Q: How does a small protein grip a surface where greasy helical side chains lie among charged groups, beside a partly polar loop? The target is a tyrosine specific protein phosphatases domain-containing protein from Herbaspirillum.

Target sequence: MPAQLHQVLDAIFRFAAAGSQRQVIAVPRAVAQQLPLVENLAVVSITAPEKEQAALAPFEHVLRLSFADIDFLSNDMSQRSKAKLKDAFTAEQAREVITFINKLPATIATIVVHCEGGYSRSCAIAKALHHIYGYEVRREDLKEMNPSVLAVMLKVAMEKQKAP

Starting minibinder: NNLKEALAAFLELLEAYKQGKFRMSDFPDDDEFEELLEEYANSDDEEIRSLAKRILKLYRYYRRYRRRRRR

A: Every structure and binding outcome here comes from computation, with nothing measured. The starting binder lays its first helix along target L150, A151, L154 and M158. The loop that follows meets target F72 to N75, and the second helix reaches K155 to K162. The binder has 71 residues; every residue named here with a higher number is the target's, and the rest are the binder's.

Q: Would you expect L to T at position 7, with F to Y at position 33, to help the binder engage?

A: No, the pair is predicted to hinder engagement greatly. Originally L7 rests on target M158, and F33 on K155, M158 and E159. The variant cannot be placed reliably, and this design alone cannot separate the two changes.

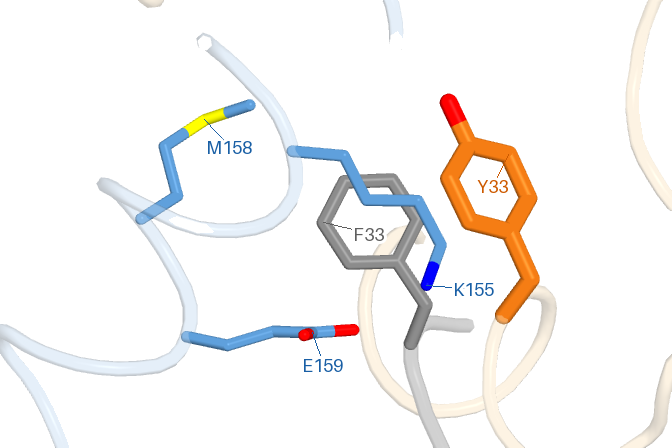
F to Y at position 33, overlaid on the earlier pose, with the old side chain gray, the new one orange and target K155, M158 and E159 blue. These views use one predicted model apiece and draw its polar contacts as dashes; some don't hold up in repeat predictions, and the text doesn't count them.

Q: Summarise the binding consequence of A to T at position 6.

A: Greatly enhanced predicted binding, making this the running best. A6 only grazes target H131, L154 and M158, whereas T6 settles against L154, and L36 gains contact with M158. The slightly larger side chain probably fills spare room, outweighing lost backbone hydrogen bonds from L3 to Q161 and R23 to L73.

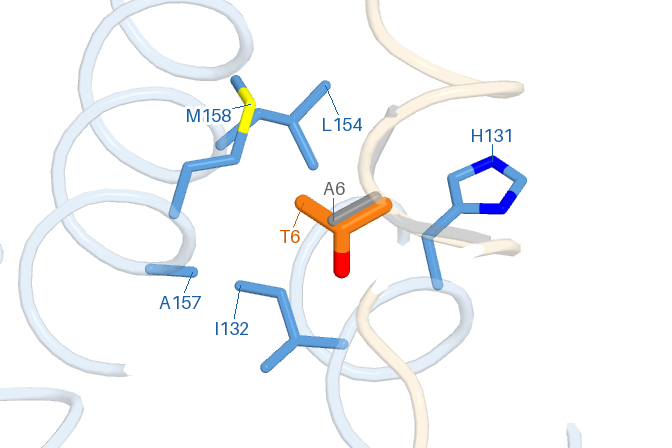
A to T at position 6, beside target H131, L154 and M158.

Q: Claim: a design with F to E at position 10 and F to N at position 33 binds about as well as the running best. True or false?

A: False; it is predicted to bind far worse. F10 covers target L154 and M158, and F33 covers K155 and M158. With polar replacements no dependable pose emerges, plausibly because this greasy patch loses its partners.

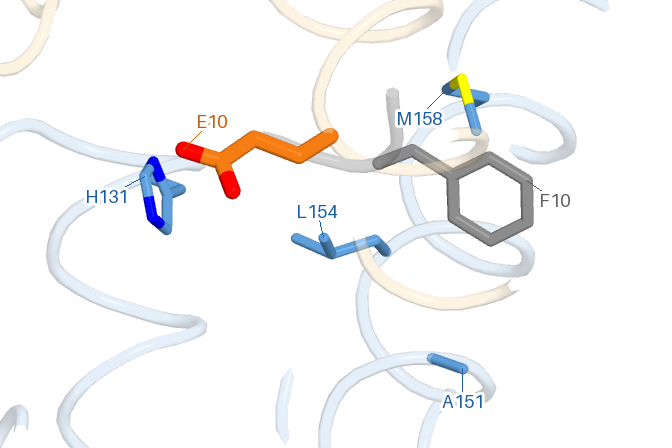
F to E at position 10, near target A151, L154 and M158.

Q: Does F to Y at position 33 alone strengthen binding?

A: No, predicted binding gets much weaker. Y33 keeps target K155 and M158 and adds E159, while L36 loses M158 and L3 regains its bond to Q161. These contacts hardly explain so large a drop; perhaps the hydroxyl is costly to bury.

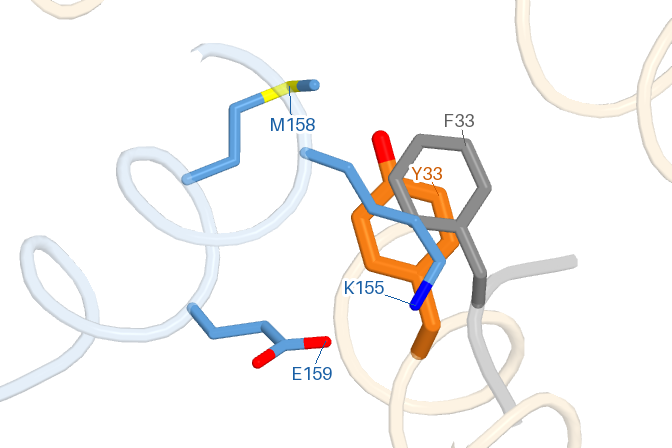
F to Y at position 33, with target K155, M158 and E159.

Q: Would you expect F to L at position 10, with F to Y at position 27, to destabilise the complex?

A: Yes, severe destabilisation is predicted. Position 10 keeps target M158 but loses L154, and position 27 keeps L73 but loses K155. A new hydrogen bond from S25 to N75 apparently cannot offset the thinner packing, though either change could be responsible.

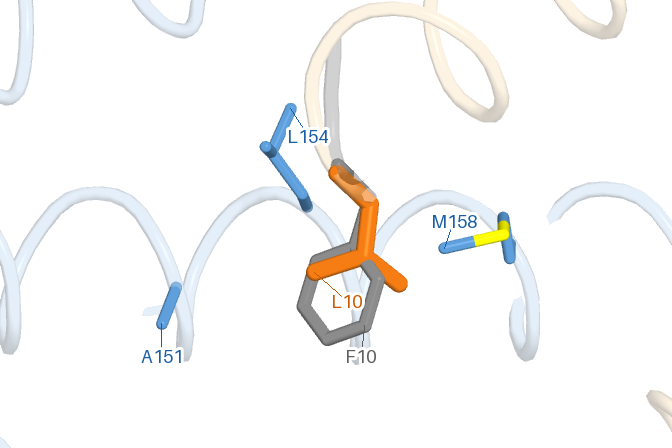
F to L at position 10, facing target A151, L154 and M158.

Q: Rate N to K at position 2 together with L to E at position 3.

A: Harmful, by prediction. Position 2 only brushes target H131, I132 and Q161 either way. L3 leans on Q161, whereas E3 scarcely reaches Q161 and K162. The lost packing or either new charge may be the cause.

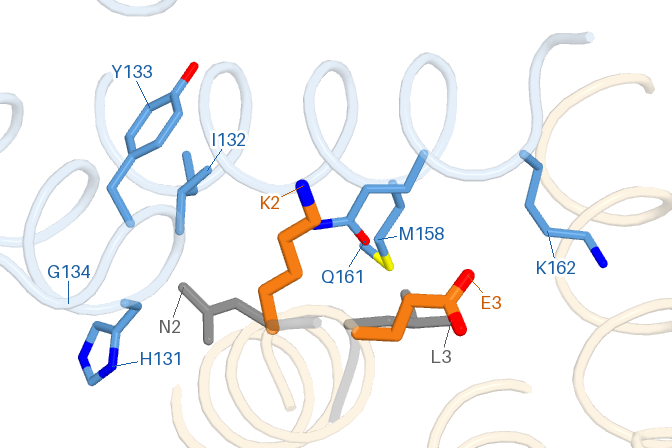
N to K at position 2 and L to E at position 3, near target H131, I132, Q161 and K162.

Q: Should L to T at position 3 help engagement?

A: No, modelled engagement seems unaffected. Leucine's packing against target Q161 gives way to a hydrogen bond with the same residue, apparently an even trade. The running best keeps leucine.

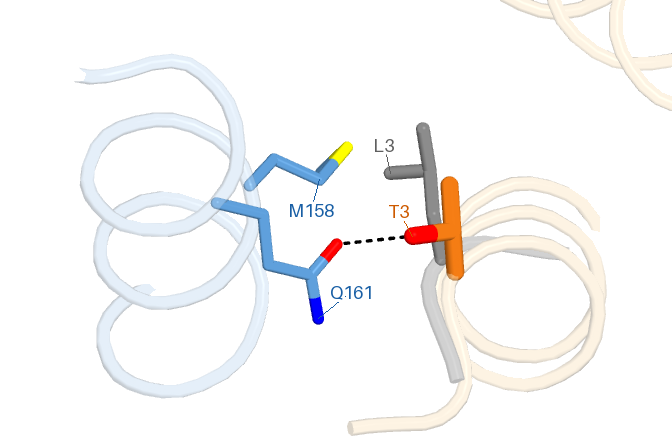
L to T at position 3, beside target M158 and Q161.

Q: What is the consequence of N to V at position 2?

A: Sharply reduced predicted binding. N2 skims target H131, I132 and Q161, and V2 skims just the latter two. Such faint contacts do not explain the loss; branched valine may suit the backbone shape at the helix start poorly.

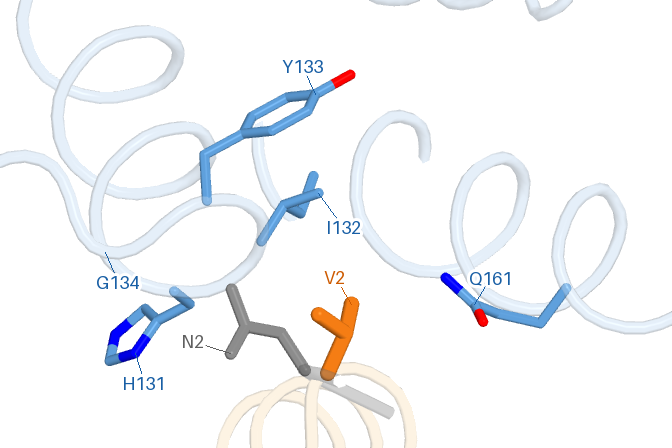
N to V at position 2, near target H131, I132 and Q161.

Q: True or false: T to A at position 6, with L to E at position 58, leaves binding about equal?

A: False; computed binding is far worse, with no trustworthy pose. The reversion removes the threonine that meets target L154, undoing an earlier gain. L58, in the third helix, has no steady target contact, so a charge there might add harm by disturbing the binder's fold.

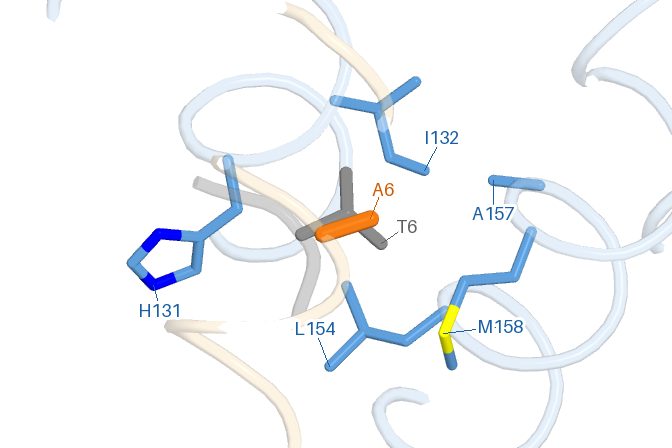
T to A at position 6, with target H131, L154 and M158.

Q: Does A to Y at position 9 strengthen binding?

A: No, it is expected to become much weaker. A9 sits against target H131 and L154, and the tyrosine variant finds no convincing placement. The ring probably needs more room than there is.

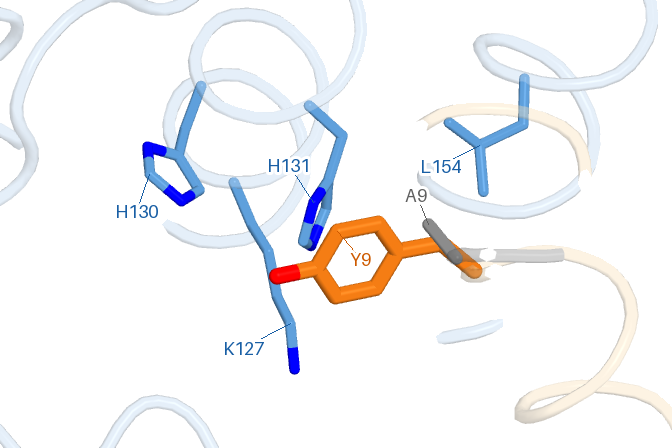
A to Y at position 9, overlaid on the earlier pose near target H130, H131 and L154.

Q: Would N to L at position 1 destabilise the complex?

A: No, predicted stability stays about the same. N1 hardly reaches target Q161, while L1 rests against Y133. That contact seems too little to matter, and the change is not kept.

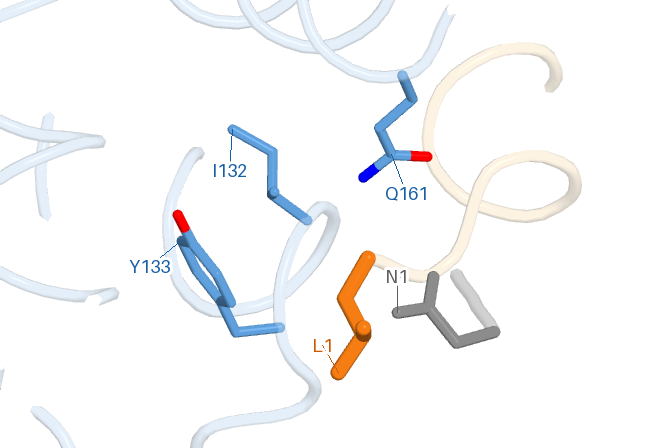
N to L at position 1, with the old binder overlaid on the new pose beside target I132, Y133 and Q161.

Q: Rate L to I at position 13 combined with Y to D at position 40.

A: Very harmful, as modelled. I13 still meets target L150 and A151, but D40 loses tyrosine's hydrogen bond to the M158 backbone and its contact with K162. L36 also leaves M158, while the binder's loop gains contacts with S74 and N75. The losses suggest position 40, though neither change is isolated.

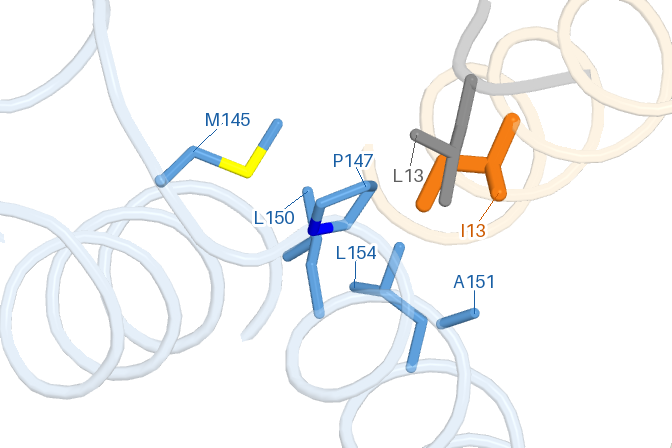
L to I at position 13, near target L150, A151 and L154.

Q: Would you expect A to V at position 9, with F to Y at position 22, to help?

A: No, the prediction is poorer engagement. V9 retains target H131 and L154, while the ring at position 22 moves from L73 to P147. Valine may crowd a tight spot, but the ring's shift could also contribute.

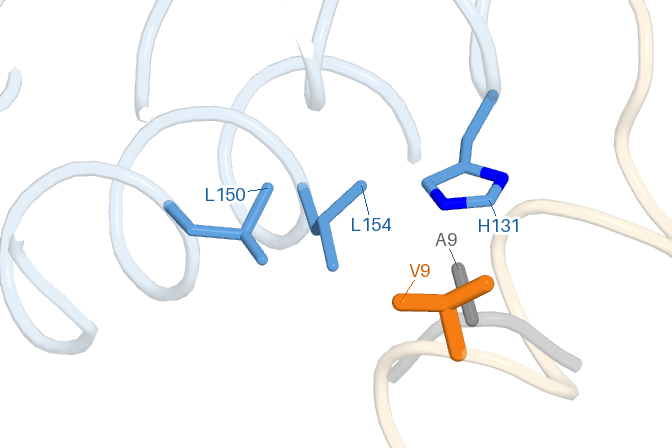
A to V at position 9, beside target H131, L150 and L154.

Q: Summarise the effect of Y to L at position 17.

A: Essentially unaltered predicted binding. Y17 lies against target P147, and L17 makes no lasting contact, so that packing appears dispensable. The running best stands.

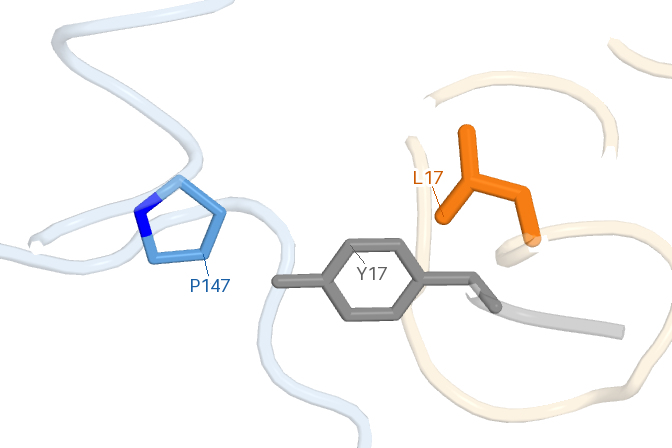
Y to L at position 17, with target P147.

Q: Claim: N to M at position 1, plus Y to M at position 17, matches the running best. True or false?

A: False; this design is predicted to bind better and becomes the running best. Where N1 grazed target Q161, M1 nestles among I98, I132, Y133, A157 and Q161. Position 17 switches from P147 to L73, and backbone hydrogen bonds form from L3 to Q161, G20 to N75 and R23 to L73. Flexible, nonpolar methionine may fit both sites, but the credit cannot be divided.

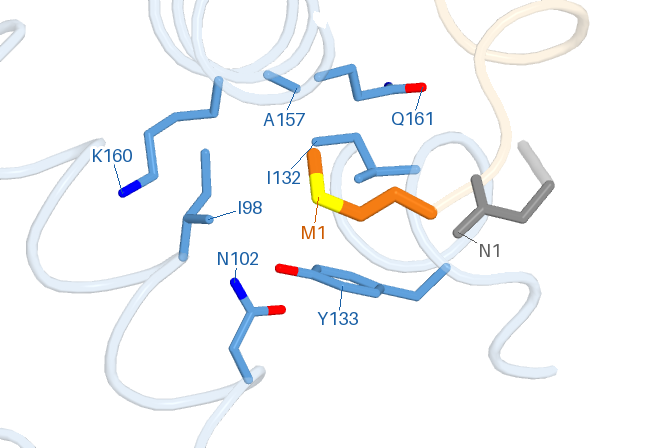
N to M at position 1, with the old binder overlaid on the new pose among target I98, I132, Y133, A157 and Q161.

Q: Does M to I at position 1, with E to Y at position 5, strengthen binding?

A: No, computed binding weakens. I1 keeps target I132, Y133 and Q161 but misses I98 and A157. Y5 only brushes H131, where E5 packed, and L3 loses its backbone bond to Q161. Isoleucine's shorter reach is a plausible cause, though tyrosine may share the blame.

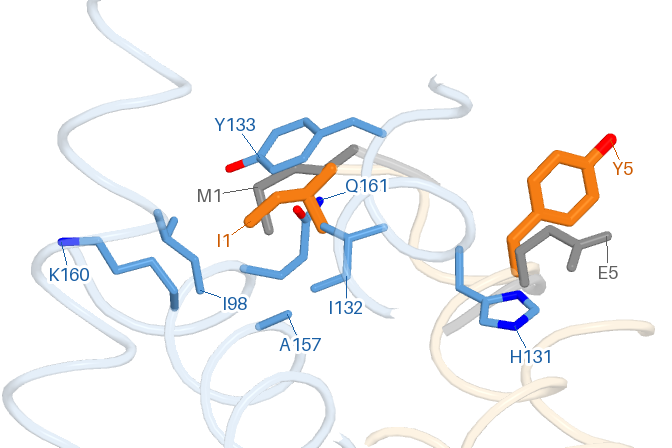
M to I at position 1 and E to Y at position 5, near target I98, H131, Y133 and A157.

Q: Would F to Y at position 22 alone destabilise the complex?

A: No, stability is expected to stay similar. Both rings contact target L73 and P147, and K21 gains a backbone hydrogen bond to N75. The hydroxyl seems tolerated here without benefit, so phenylalanine stays.

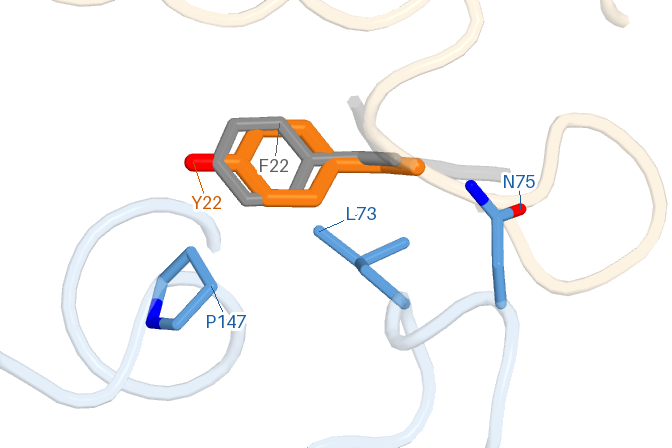
F to Y at position 22, beside target L73, N75 and P147.

Q: Rate E to A at position 5.

A: Most likely neutral, by prediction, and it is not kept. E5 lies against target H131, which A5 scarcely reaches, suggesting that this contact contributes little.

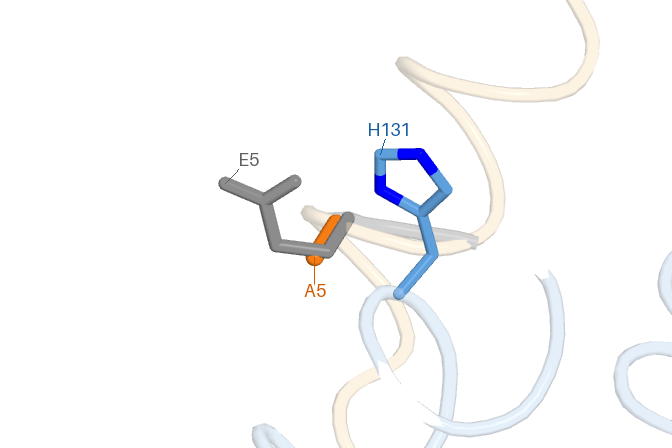
E to A at position 5, with target H131.

Q: Which design is best overall?

A: The one carrying N to M at position 1, A to T at position 6 and Y to M at position 17. It is predicted to bind far better than the start, with a confidently modelled interface.

Final sequence: MNLKETLAAFLELLEAMKQGKFRMSDFPDDDEFEELLEEYANSDDEEIRSLAKRILKLYRYYRRYRRRRRR

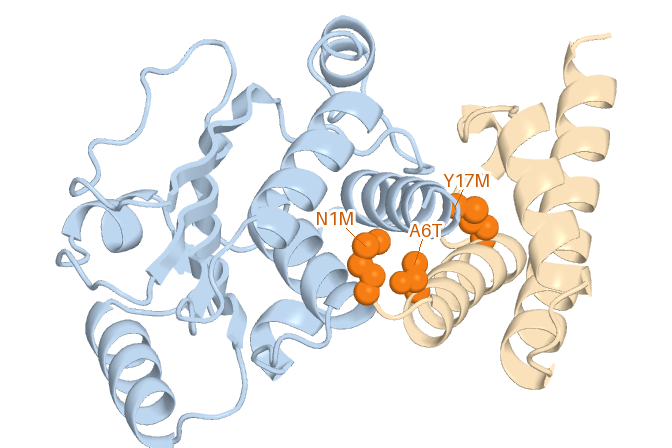
The final complex, with the target pale blue, the binder pale orange and side chains that differ from the start as orange spheres.

Q: What does this target want from a binder?

A: The predictions favor closely fitted, mostly nonpolar cover over target L150, A151, L154 and M158. That means threonine at position 6, small alanine at 9 and phenylalanine at 33, supported by L7, F10, L13 and L36. Y40 adds a hydrogen bond to the target backbone, while D30 and E39 form salt bridges with K155 and K162.

At the edges, they favor the methionine pair, with M1 reaching toward target I98 and A157, and M17 joining F22 and F27 around L73. Positions 3, 5, 17 and 22 each tolerate some substitution.

They argue against tyrosine at 9 or 33 and valine at 2. Less certainly, since those changes come in pairs, they discourage replacing F10 or Y40, or putting a charge at 58. Extra bulk seems useful only where there is room, and over the central patch even one added hydroxyl can sharply reduce predicted binding.